# Side-chain replacements in a nanobody against PGRP-LB

The target was the N-acetylmuramoyl-L-alanine amidase domain of peptidoglycan-recognition protein LB (PGRP-LB) from Drosophila melanogaster.

Target sequence: APYVIIHHSYMPAVCYSTPDCMKSMRDMQDFHQLERGWNDIGYSFGIGGDGMIYTGRGFNVIGAHAPKYNDKSVGIVLIGDWRTELPPKQMLDAAKNLIAFGVFKGYIDPAYKLLGHRQVRDTECPG

Starting nanobody, numbered sequentially along the chain: EVQLVESGGGLVQAGGSLRLSCAASGFTFSRSLMGWYRQAPGKQRVVVASIWSTGSTNYPDSVKGRFTISRDNAKNTVYLQMNSLKPEDTAVYYCAKTEGLDDPYNHWGQGTQVTVSS

Co-folded model of the target and the binder:
Amino acid sequence: APYVIIHHSYMPAVCYSTPDCMKSMRDMQDFHQLERGWNDIGYSFGIGGDGMIYTGRGFNVIGAHAPKYNDKSVGIVLIGDWRTELPPKQMLDAAKNLIAFGVFKGYIDPAYKLLGHRQVRDTECPG
Amino acid sequence: EVQLVESGGGLVQAGGSLRLSCAASGFTFSRSLMGWYRQAPGKQRVVVASIWSTGSTNYPDSVKGRFTISRDNAKNTVYLQMNSLKPEDTAVYYCAKTEGLDDPYNHWGQGTQVTVSS
Repeated sequence: APYVIIHHSYMPAVCYSTPDCMKSMRDMQDFHQLERGWNDIGYSFGIGGDGMIYTGRGFNVIGAHAPKYNDKSVGIVLIGDWRTELPPKQMLDAAKNLIAFGVFKGYIDPAYKLLGHRQVRDTECPG
Repeated sequence: EVQLVESGGGLVQAGGSLRLSCAASGFTFSRSLMGWYRQAPGKQRVVVASIWSTGSTNYPDSVKGRFTISRDNAKNTVYLQMNSLKPEDTAVYYCAKTEGLDDPYNHWGQGTQVTVSS
């Protein structure tokens, strides 16, 4: 995939344990399946405040997280609301490690472009 | 059109309790993700509770164990029970319906002021 797209959730709030983060991933999956009628959670992976990586659709299934980019990107959601502050270091490290693993395994183009969700939706950006 | 109307705010002493209500209309309430946010002066709105159509709930650590979100699908109403209130809980509380999990265009009510005195 030539693109990696970083998302964050407004809901649910950040989780800091494996049981809570698994619950958050299931809540997001249920939302996408029940309200949106999708087959699965829209993101490829989720990252919890515990610094763990949670599989959504994975690398091999086209996501539903960014119109026009789904078939050419990996979508990663940083669980929590990160509009005004950086995620904890463990979350940033997990994202970097996941991308590096994807590049090593050939799922992510070595020359990939890293984009935020706003950049791909052409939504308003403060400033 | 989506309408959300909060009520139940007010002045309360530290350690006290309040129950907020949010009357909802203009969408299929029983299938919707609903939440409560709060905004203290000079701060961003932050989520303090969410409730999914499945009945599952989520809370940040700052209010976990003190706040309880619930919903009544027959009345199209979402509630926030706030116990053991602290001065730090002083804020305008907003009921919210989200269009998507990372969508910056959530639907909001007009808010209800909660003031916790020491």

All structures and binding outcomes here were predicted, not measured.

## Design 1: W52F

The binder's Trp52, in CDR2, lay against target Met11, Pro12, Asp27, Met28 and Phe31. Introducing W52F was predicted to leave binding about the same, so the starting nanobody remained the current lead. Phe52 kept the contacts with Pro12, Asp27 and Phe31 but lost both methionines, suggesting that a smaller aromatic ring could supply the essential packing.

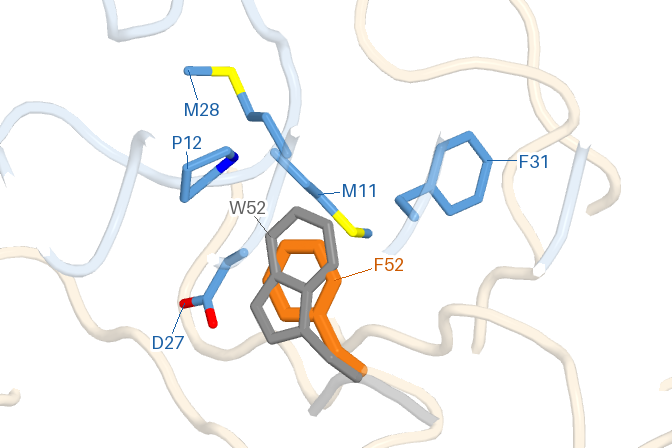
W52F, with the old side chain in gray, the new one in orange, and target Met11, Pro12, Asp27, Met28 and Phe31 in blue. In every panel, a dashed line is a polar contact in that particular model; a bond that most other predictions lack is treated as absent in the text.

## Design 2: L33A, P104A and N106D

In CDR1, Leu33 touched target Met11 and Phe31. In CDR3, Pro104 rested on target Tyr10, which Asn106 only grazed. Predicted affinity after these replacements improved, and this design became the current lead.

Ala33 retained Phe31, while neither Ala104 nor Asp106 held a steady contact. Binder Thr98 now reached target Met11, and binder Leu101 changed partners. Smaller side chains may have let the loops resettle, but no single replacement could be credited.

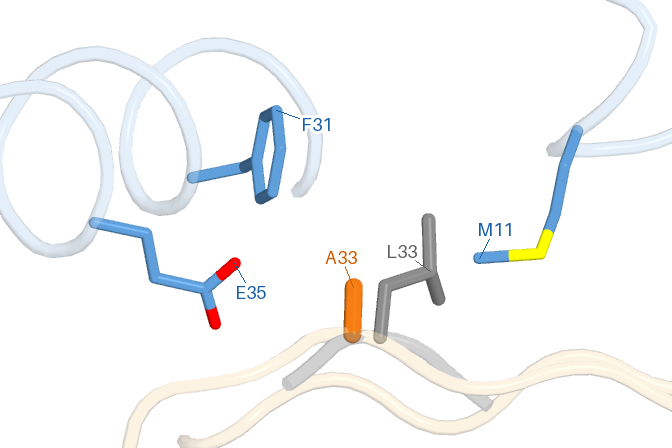
L33A beside target Met11, Phe31 and Glu35.

## Design 3: A104L and Y105R

Neither Ala104 nor Tyr105, both in CDR3, consistently touched the target. With A104L and Y105R, modelled affinity was far higher than the current lead's, and both were carried forward.

Leu104 settled against target Tyr10, binder Leu101 regained a backbone hydrogen bond to that tyrosine, and binder Trp52 gained a hydrogen bond to target Asp27. Better anchoring around Tyr10 was a plausible cause. Arg105 sat near the like charge of target Arg121, offering no obvious benefit, though its contribution was not isolated.

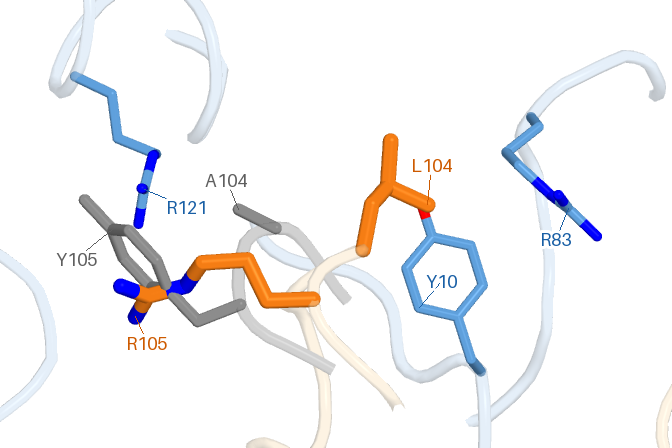
A104L and Y105R with target Tyr10, Arg83 and Arg121.

## Design 4: L104P

The binder's Leu104 leaned on target Tyr10. L104P was evaluated for its effect on binding, and the prediction was unfavorable, so leucine stayed. Pro104 touched target Thr123 instead, and binder Asp102 lost a hydrogen bond to target Tyr43. Proline had reached Tyr10 in the starting nanobody, but its constrained backbone probably suited this altered loop less well than leucine did.

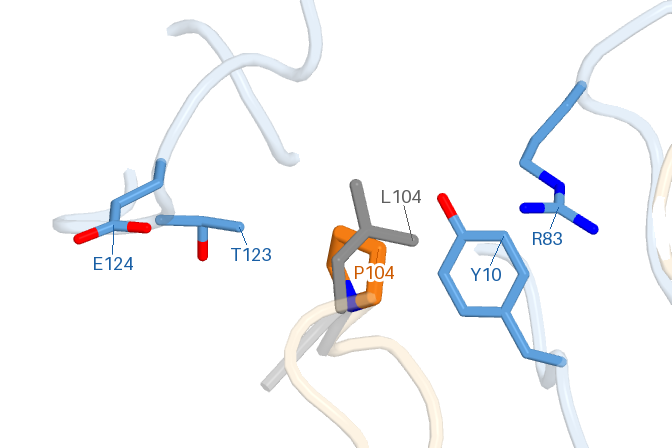
L104P with target Tyr10, Arg83, Thr123 and Glu124.

## Design 5: R31K

Arg31, in CDR1, only brushed target Glu35. Carrying R31K, the binder formed a predicted interaction that roughly matched that of the current lead, which was retained. Lys31 was just as peripheral, so exchanging one positive side chain for another probably mattered little.

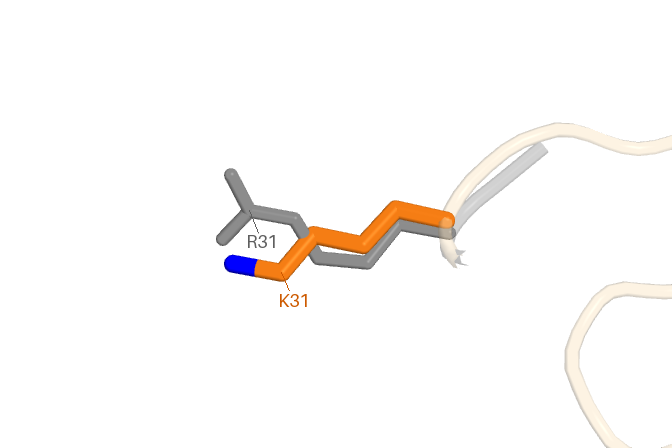
R31K, with no target residue near enough to be drawn.

## Design 6: N58I, T98F and R105Y

Asn58, in CDR2, touched target Pro12 and hydrogen-bonded to Asp27. In CDR3, Thr98 contacted target Met11 and Arg105 lay near target Arg121. The three replacements were expected to weaken binding greatly and were dropped.

No reliable bound arrangement emerged. Isoleucine's lack of a polar side chain or phenylalanine's bulk might have contributed, but no contacts were available to check either idea.

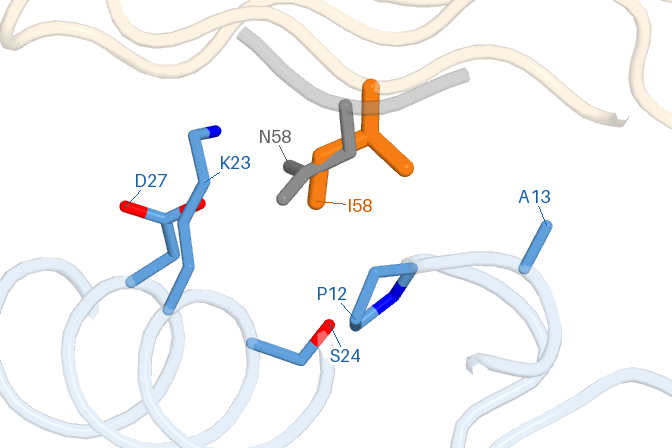
N58I with target Pro12, Ala13, Lys23, Ser24 and Asp27.

## Design 7: R31H and E99Y

Binder Arg31 lay at the fringe of target Glu35, while the backbone of Glu99, in CDR3, hydrogen-bonded to target Arg36. Introducing R31H and E99Y was predicted to lower binding sharply, and the current lead stood.

His31 and Tyr99 preserved those contacts, leaving the large decline poorly explained. Elsewhere, binder Ala33 lost its backbone hydrogen bond to Glu35. Removing a negative charge near Arg36 may also have hurt.

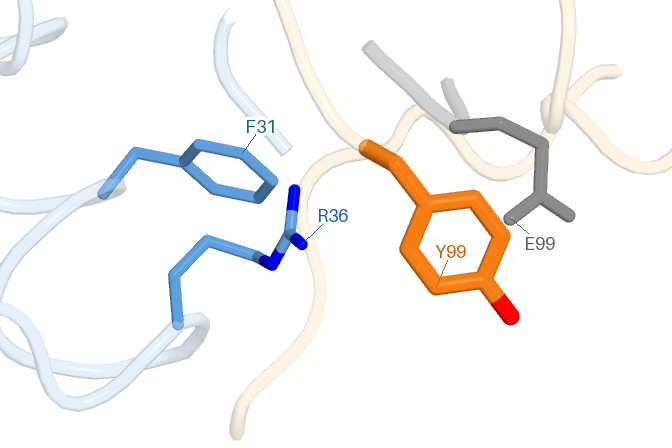
E99Y beside target Phe31 and Arg36.

## Design 8: S50W, T54Y and L101Y

In CDR2, Ser50 touched target Met11 and Thr54 touched target Asp30. Leu101, in CDR3, paired its backbone with that of target Tyr10 and nestled against Met28 and Phe31. Computed affinity after these replacements was greatly reduced, and none was kept.

The binder could not be placed with confidence. Three larger aromatic side chains may have overcrowded the interface, although their separate effects were unknown.

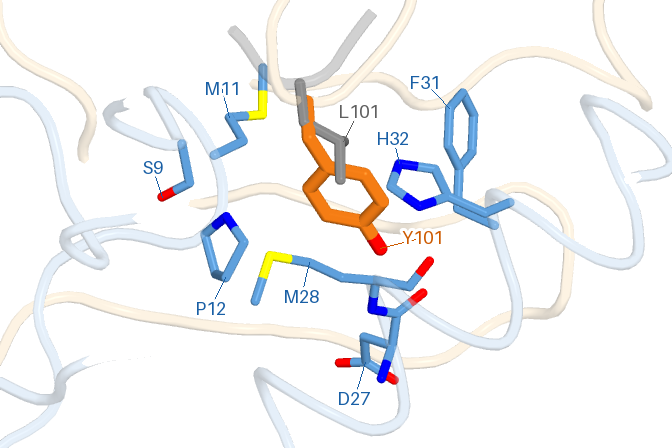
L101Y with target residues including Met11, Met28, Phe31 and His32.

## Design 9: G35W and D103F

Gly35, in CDR1, scarcely reached target Met11, and Asp103, in CDR3, formed a salt bridge with target Arg121. The variant's predicted affinity was far lower than the current lead's, so it was set aside.

Its binding geometry was uncertain. Phenylalanine could not form the salt bridge, and tryptophan may not have fitted where glycine had been; either could have contributed.

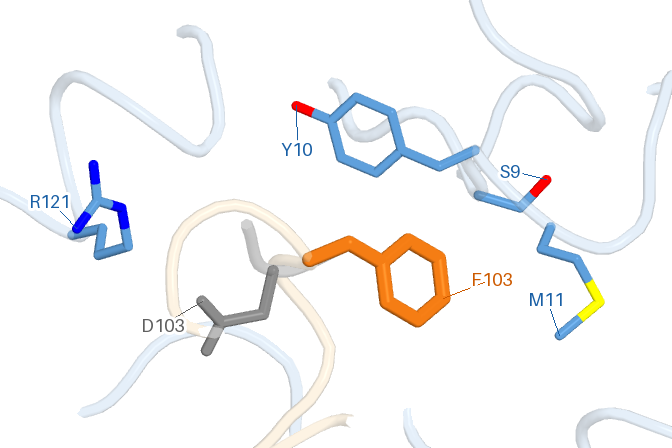
D103F with target Ser9, Tyr10, Met11 and Arg121.

## Design 10: W52F and G100D

Binder Trp52 covered target Met11, Pro12, Asp27 and Phe31 and hydrogen-bonded to Asp27. Gly100, in CDR3, skimmed target Phe31 and Arg36. The predicted effect of W52F and G100D on binding was slightly unfavorable, and neither was adopted.

Phe52 kept the packing without the hydrogen bond, and Asp100 formed a salt bridge with Arg36. Binder Asn58 also lost its bond to Asp27, so losses around that aspartate may have outweighed the new charge pair.

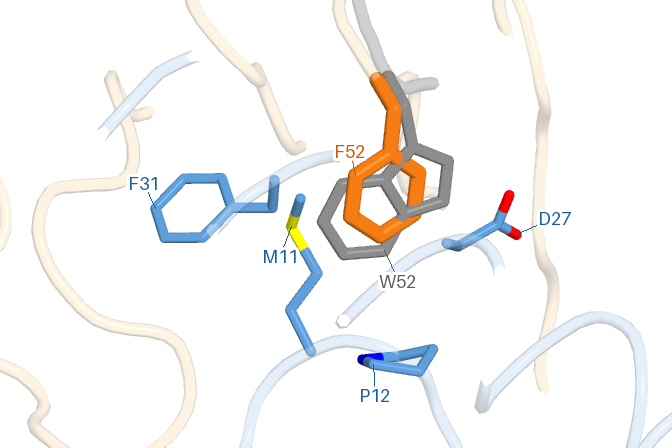
W52F against target Met11, Pro12, Asp27 and Phe31.

## Design 11: S50I and S56E

In CDR2, Ser50 sat against target Met11, and Ser56 hydrogen-bonded to target Lys23 and Asp27. Carrying S50I and S56E, the binder formed a far weaker modelled interaction than the current lead, so both serines stayed.

The complex was too uncertain to assign contacts. A serine hydroxyl could serve both oppositely charged partners, whereas glutamate might have repelled Asp27. Isoleucine might also have crowded Met11.

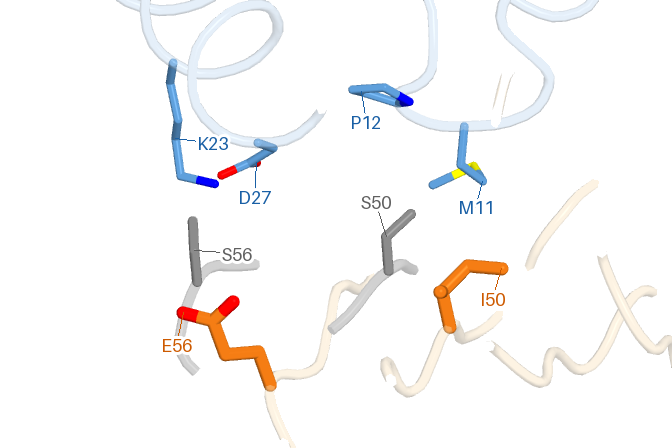
S50I and S56E with target Met11, Pro12, Lys23 and Asp27.

## Design 12: W52F, T98V and R105Y

Binder Trp52 spanned target Met11, Pro12, Asp27 and Phe31. In CDR3, Thr98 also touched Met11, and Arg105 neighbored target Arg121. These replacements were expected to weaken binding and were not carried forward.

Phe52 lost Pro12 and the hydrogen bond to Asp27, Val98 added Phe31, and Tyr105 lay against Arg121 and hydrogen-bonded to it. The binder's framework lost a hydrogen bond to target Thr84 and contact with Ala13. Relieving the like-charge pairing apparently did not offset the losses.

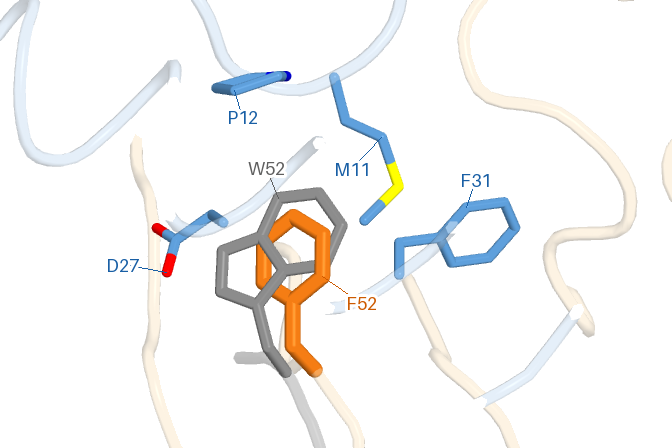
W52F beside target Met11, Pro12, Asp27 and Phe31.

## Design 13: S50W, N58Y and Y59T

Within CDR2, Ser50 contacted target Met11, Asn58 engaged target Pro12 and Asp27, and Tyr59 lightly touched target Ala13. Introducing the three replacements was predicted to lower binding severely, leaving the current lead in place.

No dependable pose was found. Every design that enlarged Ser50 had fared this way, hinting at limited room beside Met11, although each carried other replacements too.

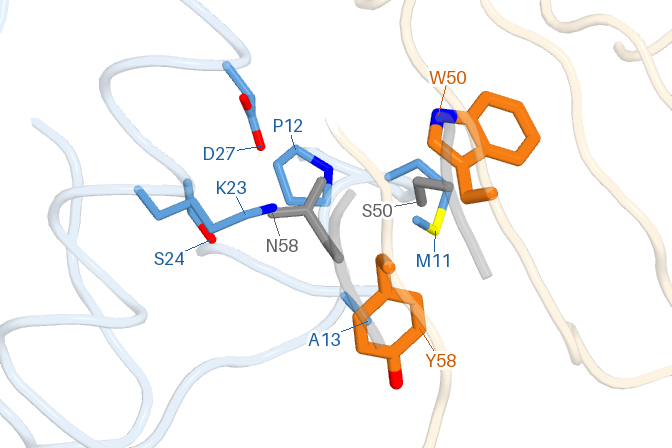
N58Y and S50W with target residues including Met11, Pro12, Ala13 and Asp27.

## Design 14: W52R

Binder Trp52 offered a broad ring to target Met11, Pro12 and Phe31, plus a hydrogen bond to Asp27. Predicted affinity after W52R was greatly reduced, and tryptophan was retained.

The resulting pose was unreliable. Arginine could in principle have paired with Asp27, but phenylalanine's tolerance in Design 1 suggested that this largely nonpolar patch needed aromatic packing more than a complementary charge.

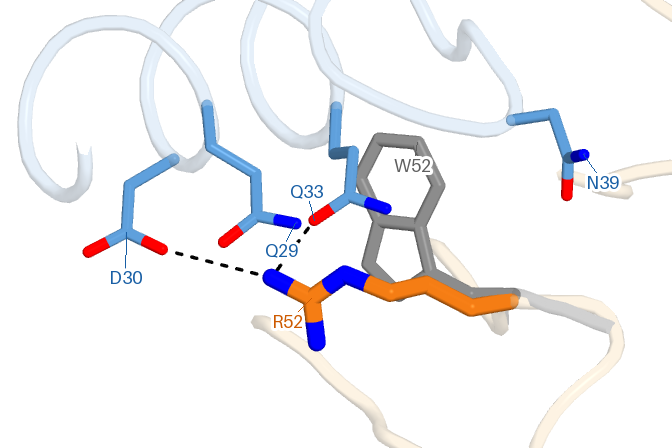
W52R, with the old binder laid onto the new pose, near target Gln29, Asp30, Gln33 and Asn39.

## Design 15: A33T

Ala33, in CDR1, touched target Phe31 and made a backbone hydrogen bond to Glu35. With A33T, computed affinity was slightly higher, and this design became the current lead.

Thr33 kept both contacts, reached target Met11 and added a hydrogen bond to Glu35, as did binder Ser53. Threonine's methyl and hydroxyl groups probably suited this boundary between nonpolar and charged surface.

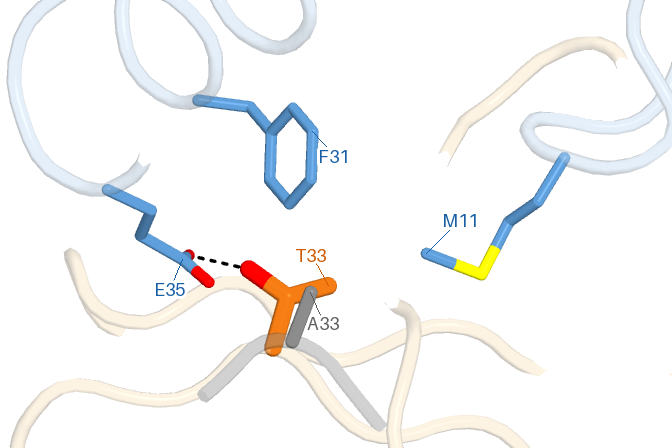
A33T with target Met11, Phe31 and Glu35.

## Design 16: G100Q and D103E

In CDR3, Gly100 made only glancing contact with target Phe31 and Arg36, while Asp103 paired with target Arg121. The predicted effect of G100Q and D103E on binding was unfavorable, and both were discarded.

Gln100 gained no firm contact, and Glu103 lost the salt bridge, merely grazing target Tyr10. Binder Glu99 also lost its backbone bond to Arg36. The longer side chains may have displaced the loop despite preserving its charge.

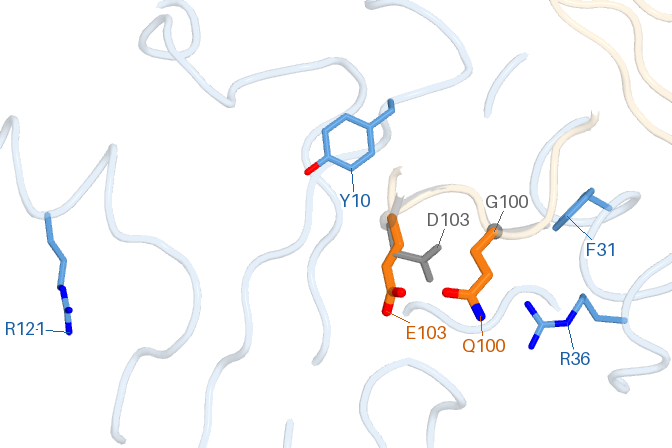
D103E and G100Q with target Tyr10, Phe31, Arg36 and Arg121.

## The resulting nanobody and what the predictions favored

Design 15 was the best overall, differing from the start by L33T, P104L, Y105R and N106D. Its predicted binding was far better than the starting nanobody's, with moderate confidence in the modelled interface.

Final sequence: EVQLVESGGGLVQAGGSLRLSCAASGFTFSRSTMGWYRQAPGKQRVVVASIWSTGSTNYPDSVKGRFTISRDNAKNTVYLQMNSLKPEDTAVYYCAKTEGLDDLRDHWGQGTQVTVSS

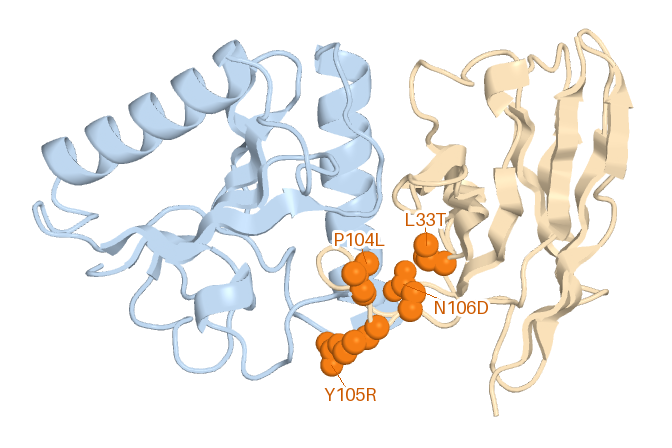
The whole final complex, with the target in pale blue, the binder in pale orange and side chains that differ from the start as orange spheres.

The predictions favored covering the target's Met11, Pro12 and Phe31 patch with an aromatic residue at binder position 52, with threonine slightly preferred to alanine at 33, beside target Glu35. The best design also kept compact polar residues at binder positions 50, 56, 58 and 98, with Ser56 and Asn58 hydrogen-bonding to target Asp27. Those positions were changed only in combination, so their individual requirements remained tentative.

In CDR3, the predictions favored leucine over proline at 104, against target Tyr10. The best design retained Leu101 on target Met28 and Phe31, Gly100 beside it, and Asp102 and Asp103 paired with target Arg121. Framework contacts, including Gln44 and Arg45 with target Arg83, extended the interface but were never varied.

The clearest replacements to avoid were W52R and L104P. Combinations that put bulk at binder position 50, changed Glu99 or replaced Asp103 were also disfavored, and a new salt bridge or hydrogen bond did not reliably raise predicted affinity when established contacts were lost.